A binder to this site on an archaeal HK97 gp10 family phage protein had to cover a chemically mixed surface. Valine, isoleucine and phenylalanine lay among charged and polar side chains on the target's strands, bordered by loops containing prolines. Burying the nonpolar groups is favorable, but their polar neighbors then need partners to replace the water they lose.

Target sequence: MVKQISLDAWQVKHLTDLLAKGSEAATKTGRPIVLYRQTVEEENDCYEEIVCTITDGYVIEQTVTSGGVLPPSFGQQRVFAVEKYPQELLKKSRDRFLELIDLLEEQLG

Starting nanobody (VHH) sequence: EVQLVESGGGLVQPGGSLRLSCAASGFFSIQDAMSWVRQAPGKGLEWVATIIELLQYIDYVDSVKGRFTISRDNAKKSLYLQMNSLRAEDTAVYYCAKGRITNSGGNYDYRGQGTLVTVSS

A model of the two together, with the target as the first chain:
Amino acid sequence: MVKQISLDAWQVKHLTDLLAKGSEAATKTGRPIVLYRQTVEEENDCYEEIVCTITDGYVIEQTVTSGGVLPPSFGQQRVFAVEKYPQELLKKSRDRFLELIDLLEEQLG
Amino acid sequence: EVQLVESGGGLVQPGGSLRLSCAASGFFSIQDAMSWVRQAPGKGLEWVATIIELLQYIDYVDSVKGRFTISRDNAKKSLYLQMNSLRAEDTAVYYCAKGRITNSGGNYDYRGQGTLVTVSS
């Protein structure tokens, strides 16, 4: 008999499985996979973006600031175990959580 | 300790091409920001290009976009700069540099002795 699972619990498990596929792919190739890039703010001639990558069991969110004549500078880095990232993202933003599921279904499949 | 050794510089006519190499010894992480910087005679250092494997990030100073290509080979612990359509203003000593991503305002504390590129008729 199949137990009734809440929609959120199913979606957390689903994203966890997608991220596990991404982590496995990154491990086999030895190259990280970019999960998404998000421009956070543009001020003057500079922009700030969050680059989210997965590599070898971890999801890494890195803030990068760029401007035309200066090298990039790096802001806050956040590191998550693959199995913990979906719940953390859901707590922060349901919209981003759902968007990531859609993106990864297209990428990984 | 990390050591970086640049090579591939030389004399070339305007419009020509050169490929610079940078061999790293010691630790070479996908989290490291690898950069090329250059110093023209009597001038200060100018950032040229950066590649960060972890982020799949590549960027260039505007004056070289479309002409220069940065790349890296992690198995060989090497950084490259393909320079096409060279101009007299590209004349400089070119250095590779290594920095860590993990702080704000990233510090490029390691660089090699450089390789001279002269673009002249």

Every structure here, and every gain, loss or lack of change, was estimated by computation rather than measured. Numbering runs sequentially along each chain, without an antibody scheme, and residues belong to the binder unless assigned to the target. Each variant was made from the best design so far, the baseline, and compared with it.

The first variant combined L54T/Q56E in CDR2 with S104W in CDR3. L54 had rested against target P32, T55 and I60, while Q56 touched target V34 and made backbone-mediated hydrogen bonds with target P32 and R37. S104 only grazed target F74. The variant was predicted to bind far worse and could not be placed reliably on the target. Lost hydrophobic contact at position 54 may have contributed, but the three effects could not be separated.

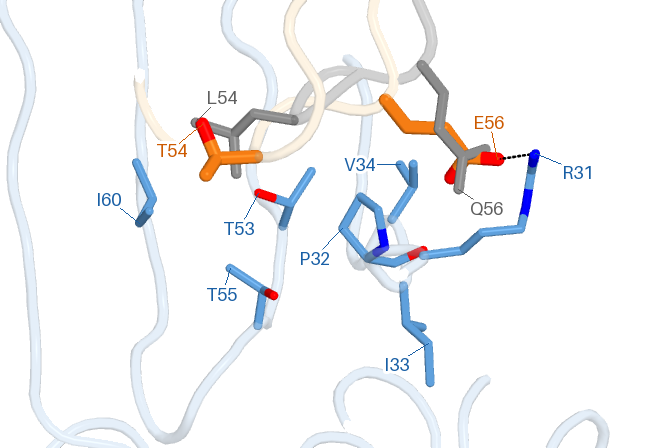
Q56E and L54T near target P32, V34, T55 and I60, with old side chains in gray, new ones in orange and target residues in blue. In every panel, a dashed line is a polar contact in that particular model; the text goes by what most predictions agree on, which may be fewer bonds.

Y57R replaced a CDR2 tyrosine that lay against target V64 and P72 and hydrogen-bonded to target S66. It outperformed the baseline in silico and was carried forward. The arginine kept the contacts with target V64 and S66 and added a salt bridge to target E49. Its aliphatic stem probably stood in for the ring while its charged tip reached the carboxylate, although packing also shifted around I30, L54 and I101.

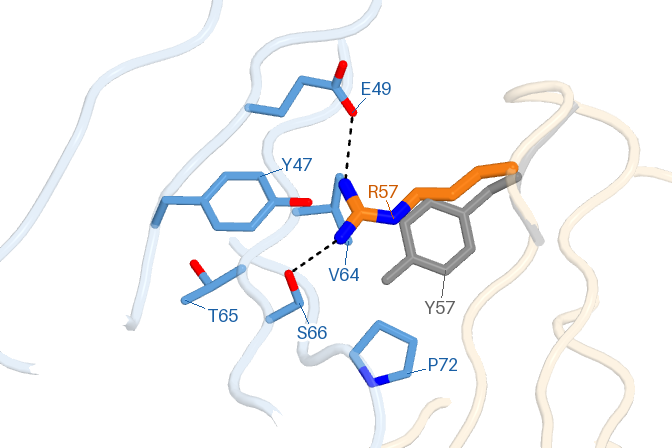
Y57R with target E49, V64, S66 and P72.

L54V shortened the CDR2 leucine, which in this baseline leaned on target I60. Predicted affinity decreased sharply. The valine made a backbone hydrogen bond to target T53 but no longer reached target I60, suggesting that hydrophobicity without leucine's length and shape was insufficient.

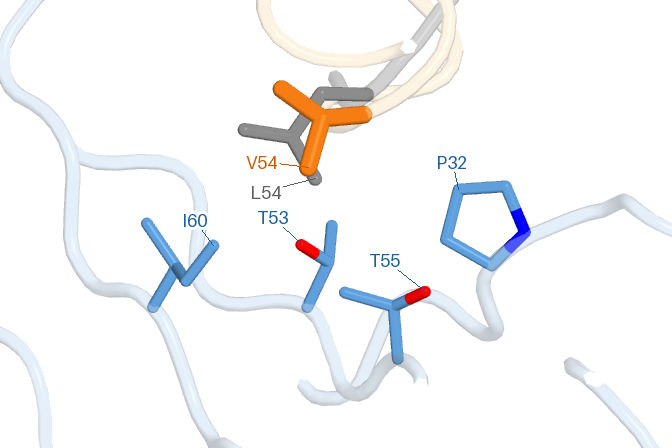
L54V with target P32, T53, T55 and I60.

Q56L/N103D/S104G altered both CDR2 and CDR3. Q56 had contacted target P32, V34 and R37, N103 had hydrogen-bonded to target S73, and S104 had no stable partner. The combination brought a predicted gain and became the baseline. L56 lay against target P32 and V34 and retained the backbone hydrogen bond to target R37. D103 made no lasting contact, whereas G104 formed a main-chain hydrogen bond with the backbone of target F74, a residue that I101 now touched again. Glycine's flexibility may have let the loop approach the strand, though this variant alone could not assign credit.

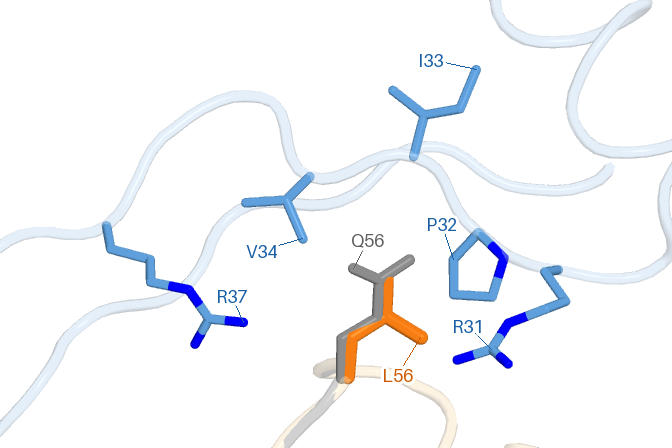
Q56L with target P32, V34 and R37.

L55D put a carboxylate in place of a CDR2 leucine that nestled among target V51, Q62 and V64, with a backbone hydrogen bond to target R37. The mutation was predicted to be very harmful, and no dependable binding geometry emerged. Burying a charge against two valines probably carried a heavy desolvation cost.

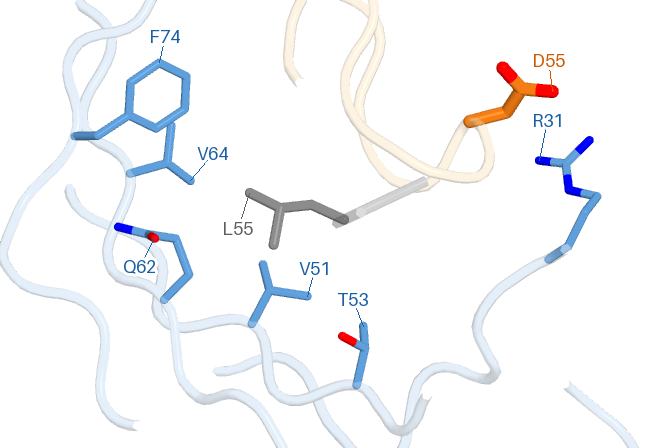
L55D laid onto the earlier design's pose, with target V51, Q62 and V64.

L54K exchanged the leucine that touched target I60, and made a backbone hydrogen bond to target T53, for lysine. The result was a large predicted loss, with no convincing arrangement of the complex. Lysine had enough length, but its charged, unbranched side chain was presumably a poor match for the isoleucine.

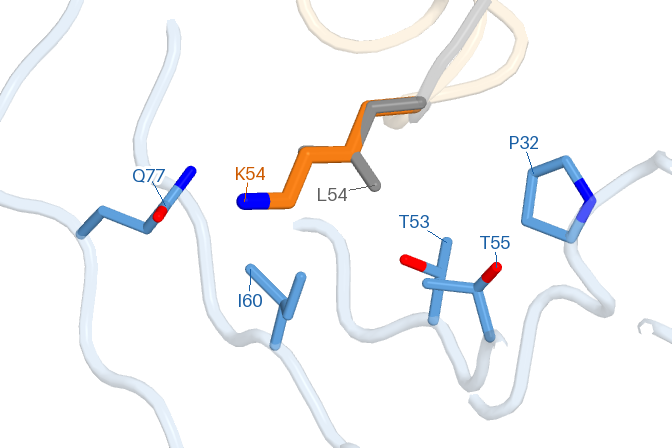
L54K laid onto the earlier design's pose, with target T53, T55 and I60.

E53Y substituted tyrosine for the CDR2 glutamate that formed a salt bridge with target R31. This variant greatly underperformed in silico, and its placement was uncertain. Loss of the charge pair was the simplest explanation, although the ring's bulk could also have mattered.

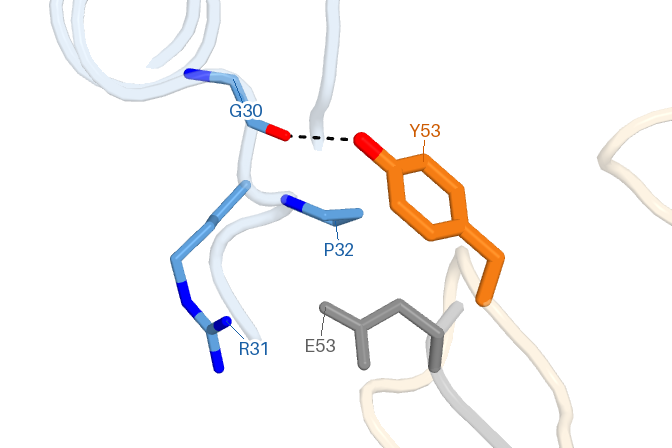
E53Y with target G30, R31 and P32.

L54H introduced an imidazole where leucine had met target I60 and T53. It was predicted to bind much worse, leaving no trustworthy contacts to inspect. Together with valine and lysine, the flat, polar histidine suggested that this position depended on both the shape and the nonpolar character of leucine.

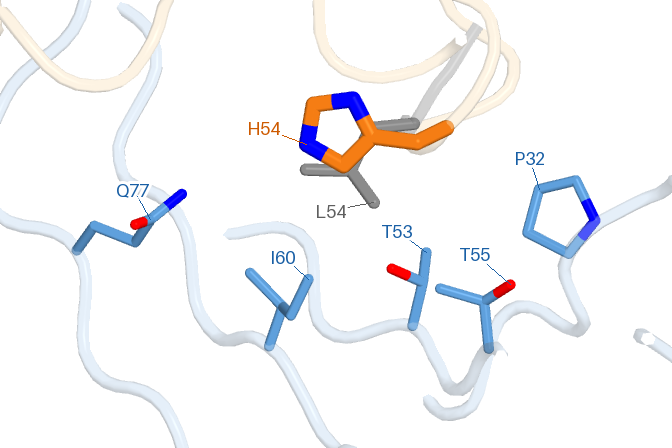
L54H with target T53, T55 and I60.

I30R/T50G/Y108V changed one residue in each CDR. I30 had touched target T55, T50 had rested on target P72, and Y108 had brushed target P71. Predicted affinity fell steeply, and the model did not settle on a binding mode. Reduced packing against the proline loop, or a new positive charge near target R31, could have been responsible, but no mutation was isolated.

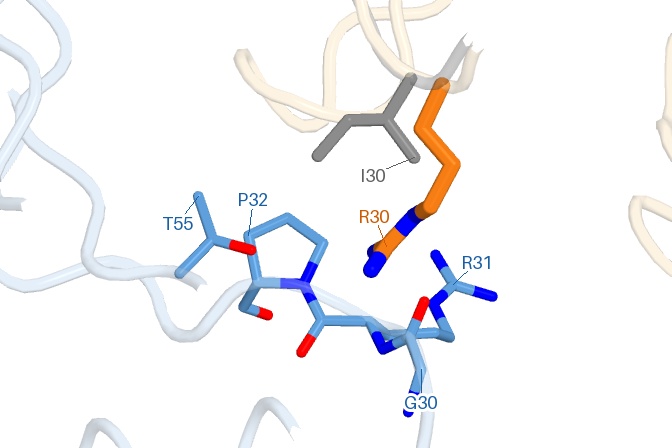
I30R laid onto the earlier design's pose, with target R31, P32 and T55.

E53F placed a nonpolar ring at the position that paired with target R31. It was predicted to be strongly harmful and yielded no reliable complex. Since tyrosine had behaved alike, an aromatic ring apparently could not replace the carboxylate opposite this arginine, with or without a hydroxyl.

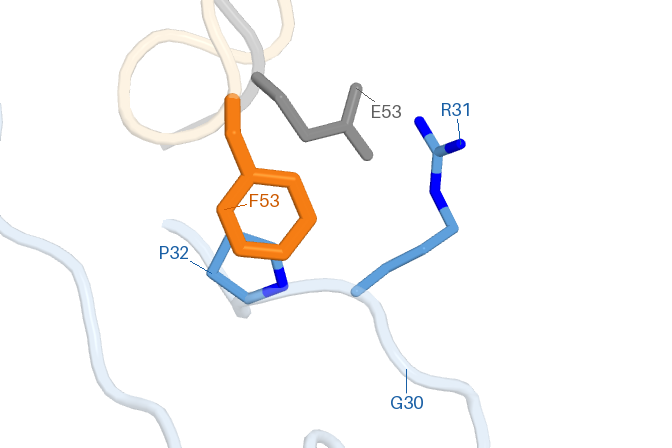
E53F with target G30, R31 and P32.

D59N neutralized a CDR2 aspartate that made only glancing contact with target S66 and P72. The variant underperformed by a wide margin in silico and could not be positioned with confidence. Those sparse contacts did not explain so large an effect from a side chain of nearly identical shape.

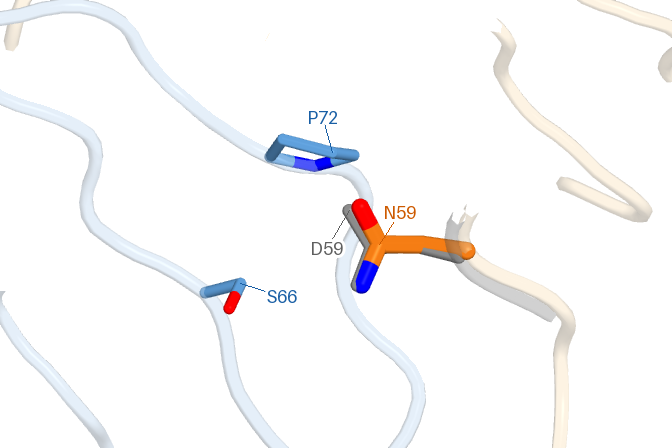
D59N with target S66 and P72.

A33Y enlarged a CDR1 alanine that sat against target F74. Predicted affinity increased greatly, and this variant became the baseline. The tyrosine had the same partner and gained no others, so the benefit probably came from covering the phenylalanine more fully than a methyl group could.

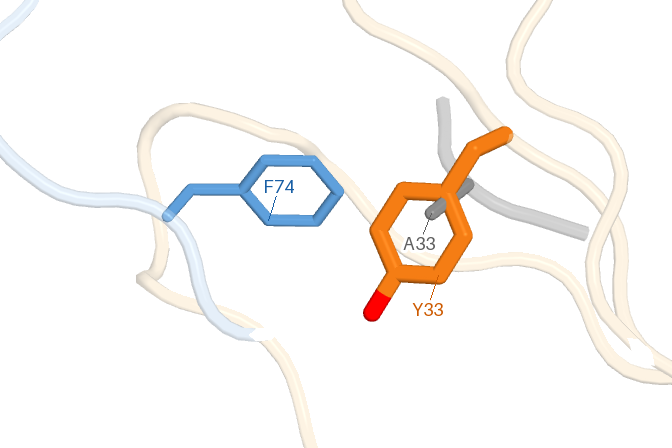
A33Y with target F74.

Y33A/I52V/L56E trimmed two side chains and charged a third. Y33 and I52 had both touched target F74, I52 also reached target P72, and L56 contacted target V34 and R37. The variant was predicted to bind worse. A33 and V52 still met target F74, and E56 preserved the leucine's contacts, but V52 fell short of target P72. Nearby, L55 traded target V64 for target F74, and D59 lost a hydrogen bond it had been making to target S66. Undoing A33Y probably contributed, while the other two effects remained unresolved.

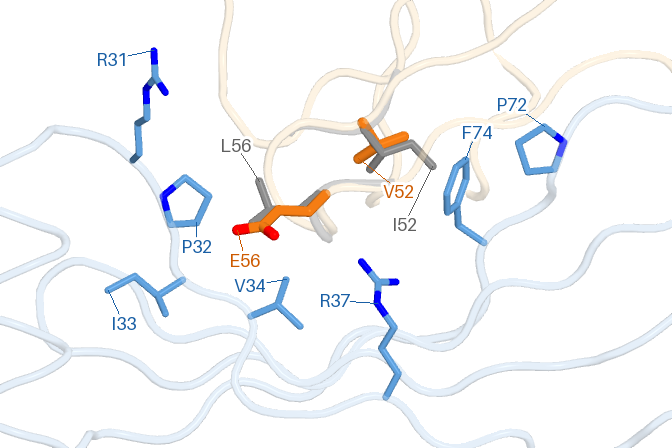
L56E and I52V with target V34, R37, P72 and F74.

Y108F removed the hydroxyl from the CDR3 tyrosine that skimmed target P71. The mutation was predicted to be harmless but offered no clear gain, so the baseline stood. Phenylalanine made fuller contact with that proline, and I30 picked up target P32. The hydroxyl therefore seemed dispensable at this edge of the interface.

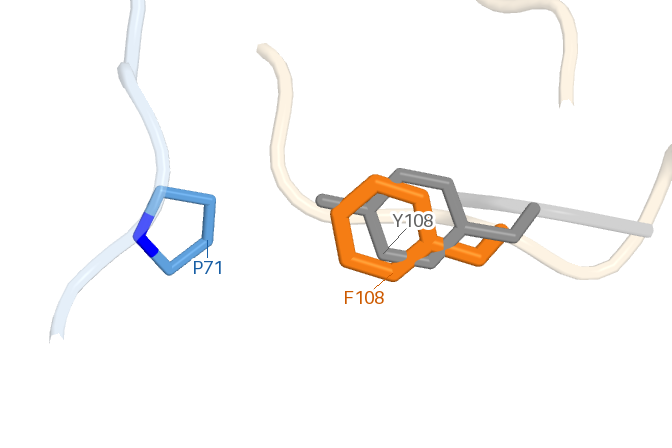
Y108F with target P71.

I101L moved the branch point of a CDR3 side chain that touched both target Q62 and F74. A predicted loss followed. Leucine kept only target F74, and the hydrogen bond between D59 and target S66 also disappeared. With size and hydrophobicity essentially unchanged, isoleucine's shape was the likely advantage.

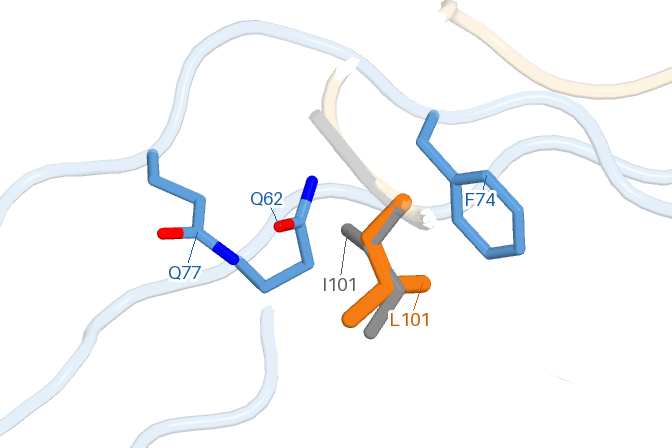
I101L with target Q62, F74 and Q77.

L55Y introduced an aromatic ring where leucine had fitted among target V51, Q62 and V64. This variant was predicted to bind far worse. Tyrosine retained those contacts and the backbone bond to target R37, and it added packing with target T53 and a hydrogen bond to target Q62. However, framework W47 lost target L70, P71 and P72 while gaining target G68. The larger ring may have shifted the binder, gaining local contacts at the expense of its hold on that loop.

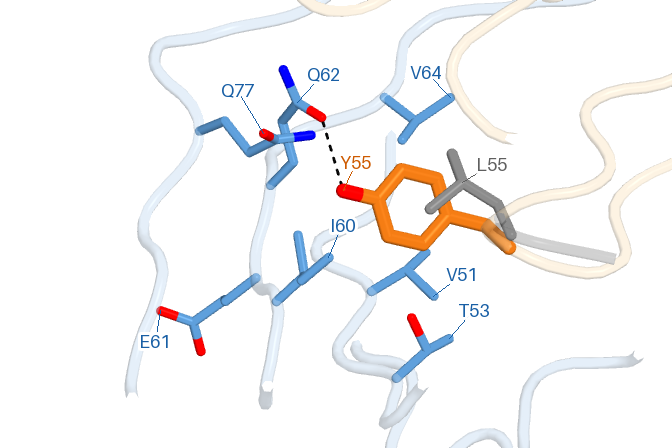
L55Y with target V51, T53, Q62 and V64.

L56Q restored the starting glutamine where leucine touched target V34 and made a backbone hydrogen bond to target R37. Predicted affinity was about the same, and leucine was retained. Glutamine kept both contacts and added hydrogen bonds to target R31 and the backbone of target P32, which perhaps only repaid the cost of desolvating its amide. This suggested that the earlier predicted gain from Q56L/N103D/S104G owed more to one or both CDR3 mutations.

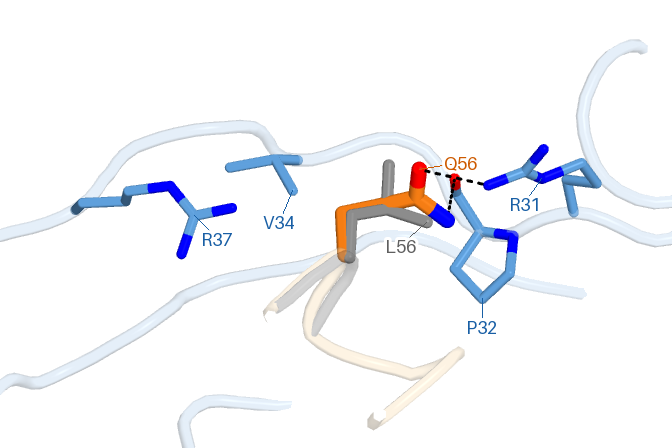
L56Q with target R31, P32, V34 and R37.

The best design overall carried A33Y/Q56L/Y57R/N103D/S104G. It far outperformed the start in silico and had a confidently modelled interface.

Final sequence: EVQLVESGGGLVQPGGSLRLSCAASGFFSIQDYMSWVRQAPGKGLEWVATIIELLLRIDYVDSVKGRFTISRDNAKKSLYLQMNSLRAEDTAVYYCAKGRITDGGGNYDYRGQGTLVTVSS

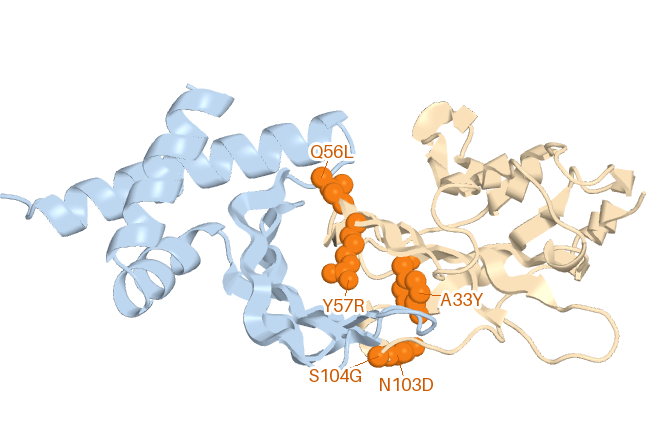
The final complex, with the target in pale blue, the binder in pale orange and side chains that differ from the start as orange spheres.

The predictions favored a binder built around CDR2, with nonpolar side chains flanked by charge pairs. Leucine suited position 54, against target I60, and position 55, among target V51, Q62 and V64. On either side, E53 paired with target R31 and R57 with target E49, while aspartate was preferred to asparagine at 59, beside target S66. Target F74 was best served by tyrosine at 33 and isoleucine at 101, accompanied by I52 and the backbone bond from G104. W47 and T50 covered the target's proline loop, although neither was varied alone.

Position 56 accepted leucine or glutamine, and position 108 tyrosine or phenylalanine. The predictions argued against aromatic rings at 53, shorter, polar or charged residues at 54, and either a carboxylate or a bulky ring at 55, even when that ring made more local contacts.